Student: The target is an acetyltransferase: MTASHSSAGRYILTSVALFTAIAPFVADFNTTHIYNPSWPAHAKFHNGQTMSMGVFLGLSTLYYTWRTPATPDTLFTATMLATAYYITLLSSWFYPGAKPGPEDSPDDFSQLWPSLGIFALSAGAHVLERKRIRGMKTE

The starting binder is: DDDDDDDDDDDEKAYLKFLFHLAKAALKKSVERNNKNGGDGKDDLFLKIAQLQLSAFKSDIDELEKDDEEEERRRRRR

Tutor: Every structure and outcome here is a computed prediction, with no assay behind it.

Student: Briefly, what does F57→D/D68→W in the binder do to binding?

Tutor: It is predicted to impair it greatly. In helix 2, F57 packs against target F119, A120 and A123, while D68 forms salt bridges with target R130 and R134. The variant has no reliable pose. Burying a charge and losing those bridges could both cost, so the start remains the incumbent.

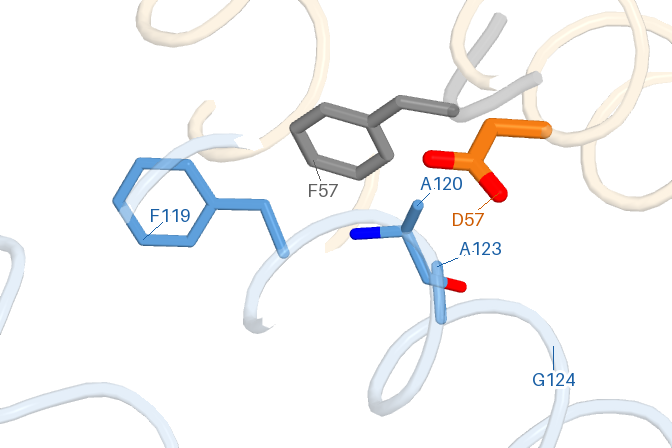
F57→D beside target F119, A120 and A123, with the old side chain gray, the new one orange and target residues blue. Throughout, dashed lines are the polar contacts of just the one model drawn; the description keeps to bonds found in a majority of the models.

Student: Does Y15→E hurt or help?

Tutor: It hurts badly in the prediction. Y15, in helix 1, lies against target F76 and M80 and hydrogen-bonds to T83. With glutamate, no convincing complex emerges, probably because a carboxylate cannot replace a ring on this greasy patch.

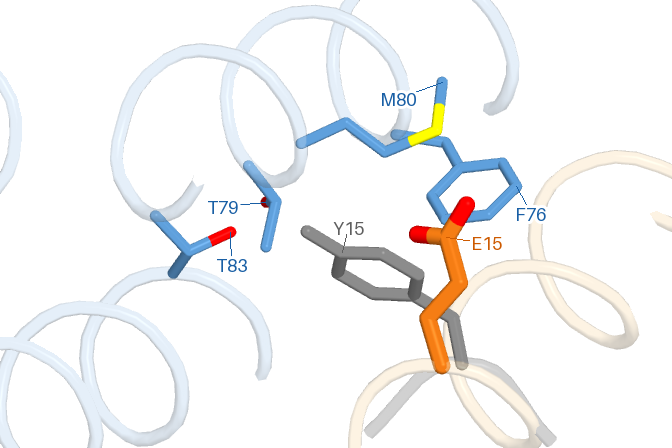
Y15→E overlaid on the incumbent's pose, near target F76, M80 and T83.

Student: Is D9→W/F57→T a downgrade from the incumbent?

Tutor: Yes, a predicted downgrade. Position 9 trades salt bridges to target R130 and R134 for packing on P72, L75, R130 and I133. T57 hydrogen-bonds to the backbone of target A120 but loses the ring's packing. Binder E12 and D67 also lose salt bridges. Either substitution could be responsible.

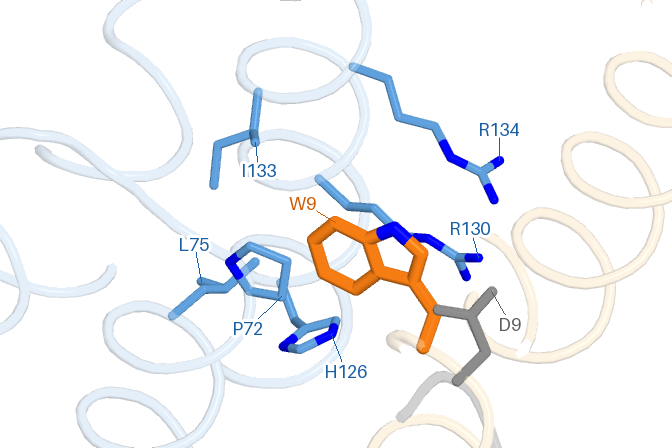
D9→W among target P72, L75, R130 and I133.

Student: What about L16→N/A23→S?

Tutor: Predicted binding suffers greatly. In helix 1, L16 only grazes target T79 and A123, and N16 makes no lasting contact. A23 nestles against target L116 and F119, which serine scarcely reaches. Both substitutions put polar groups by largely nonpolar surface, a plausible cause.

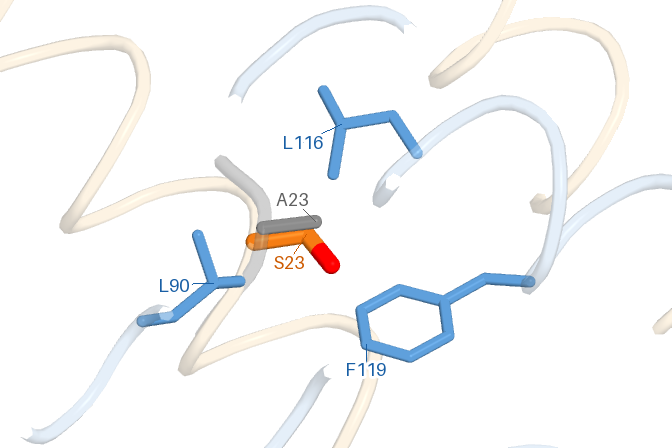
A23→S near target L116 and F119.

Student: Does D60→K help or hurt?

Tutor: Neither, by the prediction. Lysine still rests on target A123 and G124, though the hydrogen bond to G124's backbone goes. The acid seems dispensable here, and the incumbent stays.

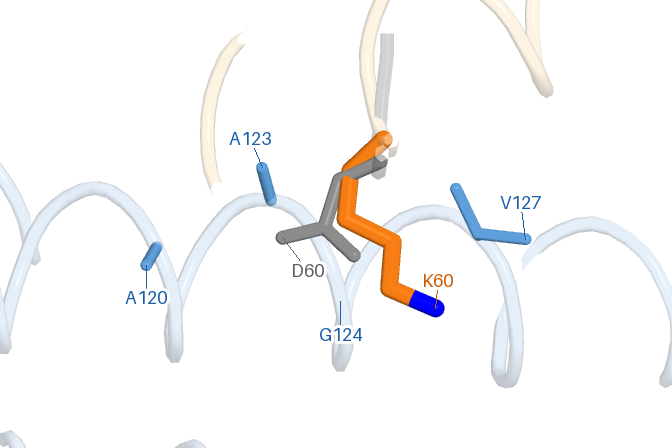
D60→K beside target A123 and G124.

Student: Should L19→Q/Q53→E count as a downgrade?

Tutor: No, essentially a lateral move in the model. Q19 keeps leucine's packing on target T83, I87 and F119 and adds a hydrogen bond to T83, which may offset its polarity. E53 stays against target W113, L116 and G117, keeping one of glutamine's backbone hydrogen bonds.

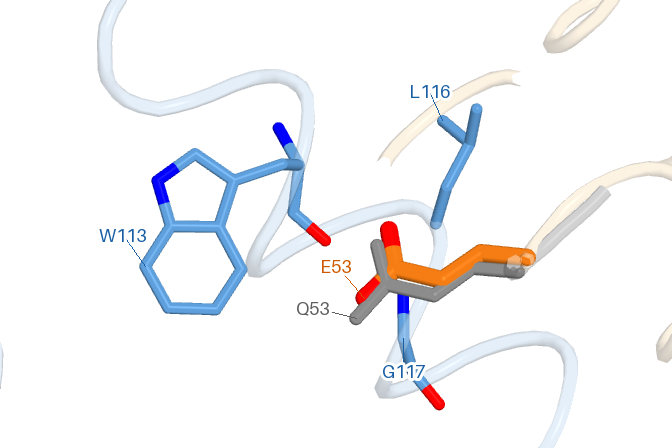
Q53→E beside target W113, L116 and G117.

Student: And the effect of L19→Y?

Tutor: It impairs predicted binding. Tyrosine meets the same target T83, I87 and F119, but binder L22 loses contact with target L90. Since the slimmer glutamine is tolerated, bulk may be the trouble.

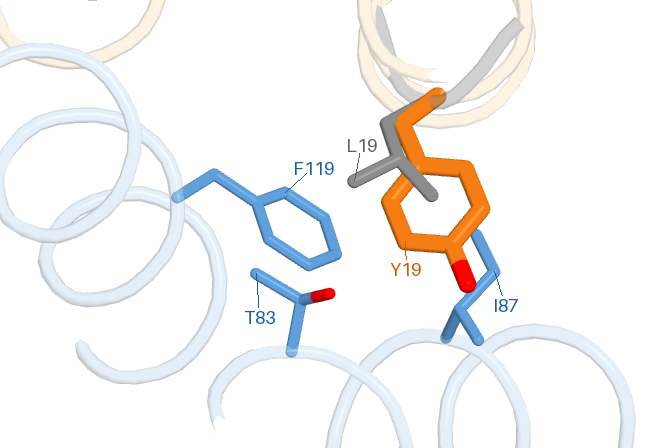
L19→Y against target T83, I87 and F119.

Student: Say whether A26→Y hurts or helps.

Tutor: Neither, as modelled. Alanine, in helix 1, touches target L90. Tyrosine also reaches W93 and F94 and hydrogen-bonds to the backbone of L90 and S91, while binder L22 slips off L90. The added contacts bring no net gain.

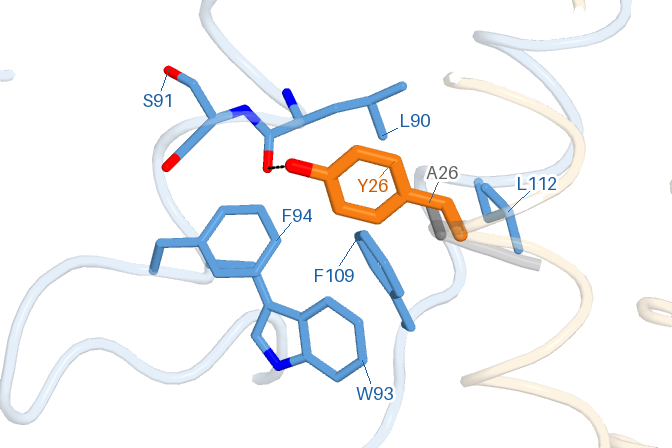
A26→Y among target L90, S91, W93 and F94.

Student: Is N37→K/E71→F a step down?

Tutor: No, the predicted move is sideways. N37 brushes target D107, whereas lysine forms a salt bridge with D108. At the other end of the interface, F71 leans on target R134 as glutamate does. Binder D67 loses its bridge to target R130, perhaps cancelling any gain.

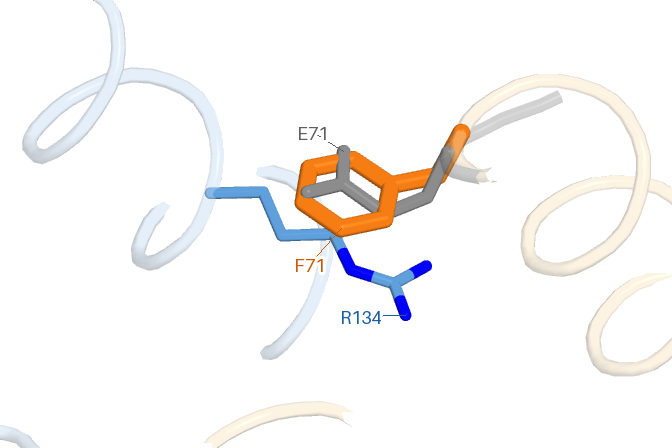
E71→F beside target R134.

Student: Briefly, D5→Y and binding?

Tutor: No appreciable effect is predicted. Near the binder's N-terminus, D5 pairs with target K137, and tyrosine finds no stable partner. This peripheral salt bridge seems to be worth little.

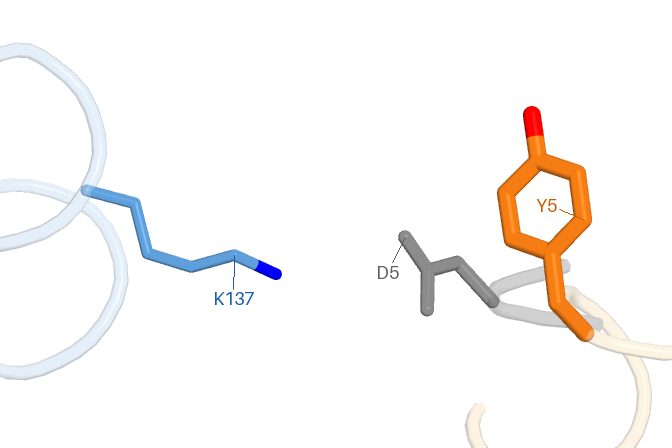
D5→Y near target K137.

Student: Does L16→F hurt or help?

Tutor: It helps predicted binding. Where leucine only skims target T79 and A123, phenylalanine packs against both and against H126. The ring probably fills space that leucine leaves open. Binder K29, A50 and Q53 also gain contacts, though R33 loses its bridge to target D107. This variant becomes the incumbent.

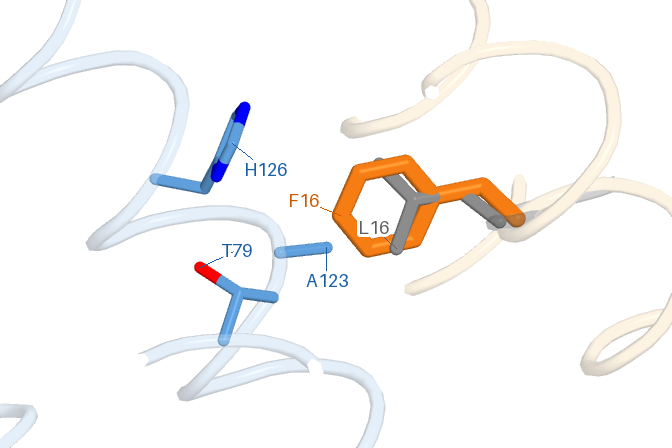
L16→F among target T79, A123 and H126.

Student: Is A50→L/D60→T a downgrade from that?

Tutor: Yes, a large predicted one. In helix 2, L50 adds target L116 to alanine's contacts with L112 and W113. T60 keeps target A123 but loses G124, and binder I49 comes off target W113. Leucine may wedge the helix away, though threonine's share cannot be separated.

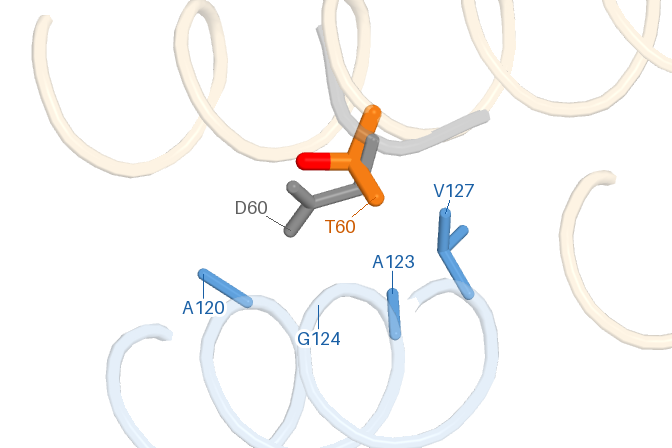
D60→T near target A123 and G124.

Student: What does D5→R/E12→K do?

Tutor: It weakens predicted binding. R5 loses the bridge to target K137. E12, in helix 1, hydrogen-bonds to target H126 and pairs with R130, whereas lysine pairs with D73 and keeps the F76 contact. Binder D9 and D67 lose bridges too. Positive charges probably suit this basic region poorly.

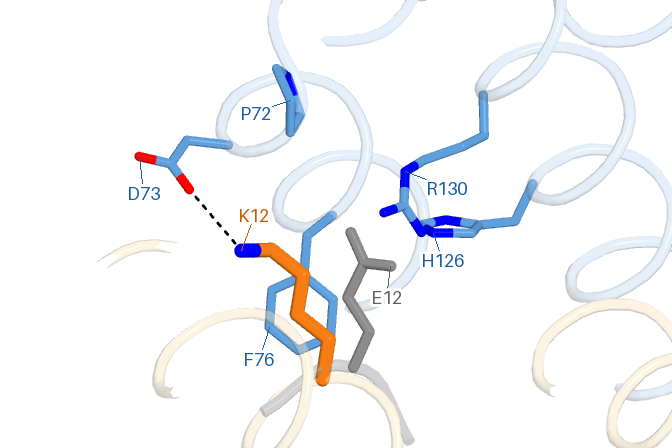
E12→K among target D73, F76, H126 and R130.

Student: Does Y15→V/F16→N help or hurt?

Tutor: It hurts greatly in the model, which finds no trustworthy pose. Binder Y15 covers target F76, M80 and I87, and F16 covers T79, A123 and H126. Removing both rings presumably strips helix 1 of a major anchor.

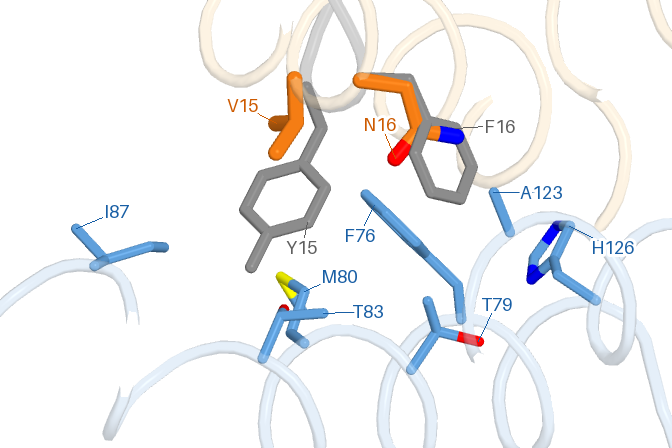
Y15→V/F16→N overlaid on the incumbent's pose, near target F76, T79, M80 and H126.

Student: Would D11→R be a downgrade?

Tutor: No, it is predicted to be level. Aspartate, in helix 1, hardly meets target F76, while arginine lies against it and pairs with D73. An exposed salt bridge may gain little over contact with water.

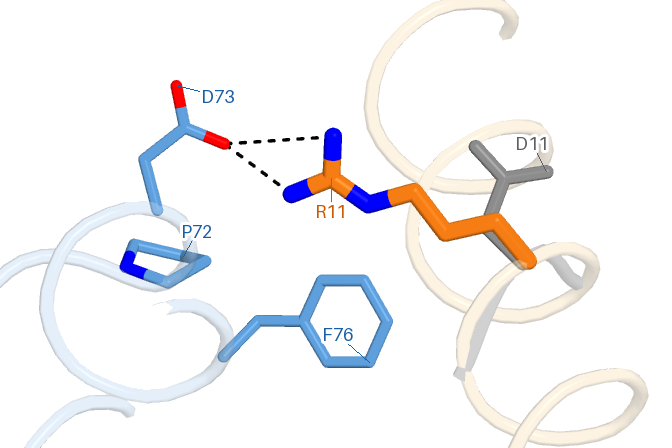
D11→R beside target D73 and F76.

Student: And F57→I/E71→D?

Tutor: No real effect on predicted binding. Isoleucine keeps target F119 and A120 but gives up A123, and D71 adds a salt bridge to target R134. Set beside the aspartate and threonine variants, this suggests position 57 needs a sizeable hydrophobe, although all three come with a second substitution.

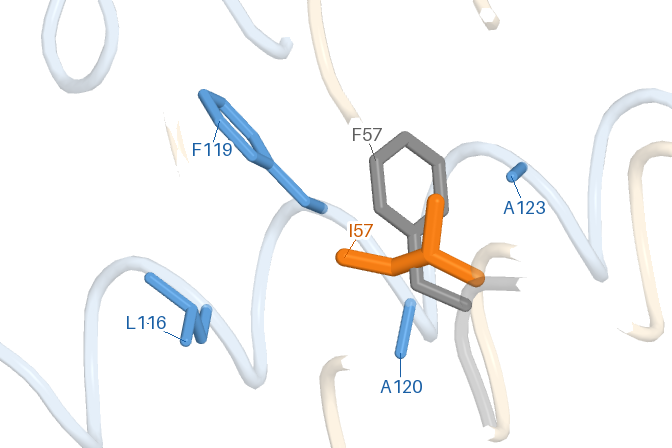
F57→I near target F119, A120 and A123.

Student: With F16 in place, does Y15→E hurt or help?

Tutor: It again hurts predicted binding severely, leaving no dependable pose. The neighbouring phenylalanine apparently cannot make up for tyrosine's packing on target F76, M80 and I87 and its hydrogen bond to T83.

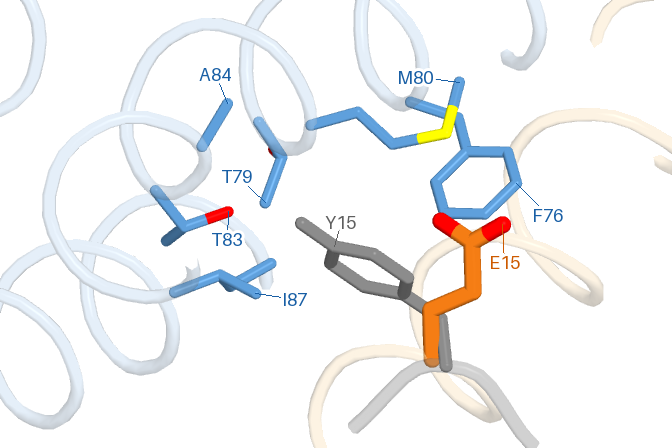
Y15→E overlaid on the incumbent's pose, near target F76, M80, T83 and I87.

Student: Is D43→N/Q53→N a downgrade?

Tutor: No, a predicted upgrade, and the new incumbent. In helix 2, D43 sits near target D108, and neutral asparagine removes that repulsion. N53 stays on target L116 and G117, with its backbone hydrogen bond going to W113 instead of G117. Binder L27 and F46 gain contacts with target L112 and S110, and R33 regains its bridge to D107. Charge relief and a snugger fit are both plausible, and neither substitution is isolated.

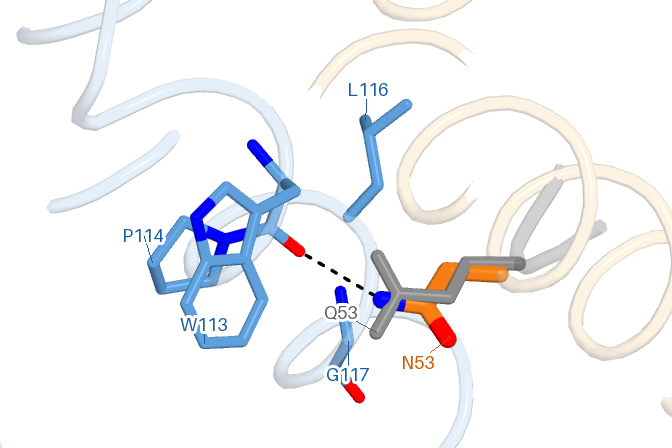
Q53→N beside target W113, L116 and G117.

Student: Briefly, D8→N?

Tutor: No effect to speak of is predicted. D8, in helix 1, sits near the like-charged target D73, and asparagine just brushes P72, D73 and F76. Relieving repulsion at this edge seems to matter little, so the incumbent stays.

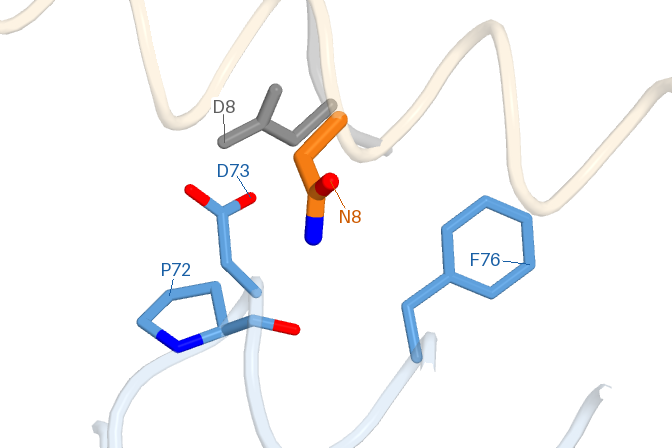
D8→N near target P72, D73 and F76.

Student: Which design comes out best?

Tutor: The one carrying L16→F/D43→N/Q53→N, predicted to bind far better than the start: DDDDDDDDDDDEKAYFKFLFHLAKAALKKSVERNNKNGGDGKNDLFLKIAQLNLSAFKSDIDELEKDDEEEERRRRRR

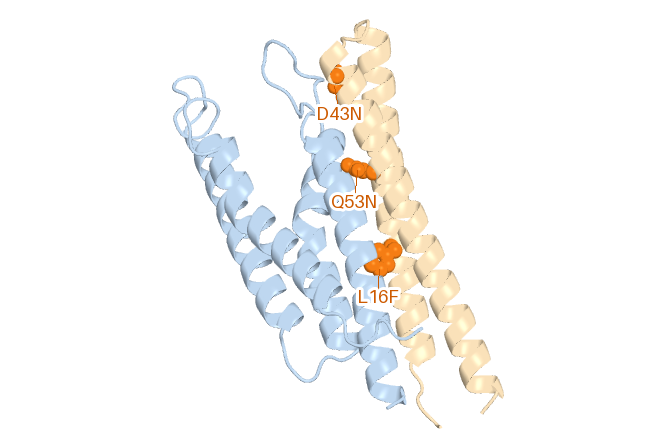
The final complex, with the target pale blue, the binder pale orange and side chains that differ from the start as orange spheres.

Student: What does this target want from a binder?

Tutor: The predictions favor two helices covering its nonpolar surface. On helix 1, they favor tyrosine at 15 against target F76, M80 and T83, phenylalanine at 16 against T79, A123 and H126, and a leucine-sized residue at 19.

Paired substitutions give less certain guidance. They suggest a sizeable hydrophobe at 57 against target F119 and A120, alanines at 23 and 50, and asparagines at 43 and 53, near target D108 and W113. They also point to keeping acids at 9, 12 and 68, facing target R130 and R134.

The predictions argue against glutamate at 15, a bulky ring at 19 and, more tentatively, small polar residues at 16 or 57 and lysine at 12. Binder positions 5, 8, 11, 26 and 60 each tolerate a change, but extra contacts or salt bridges alone do not ensure better predicted binding.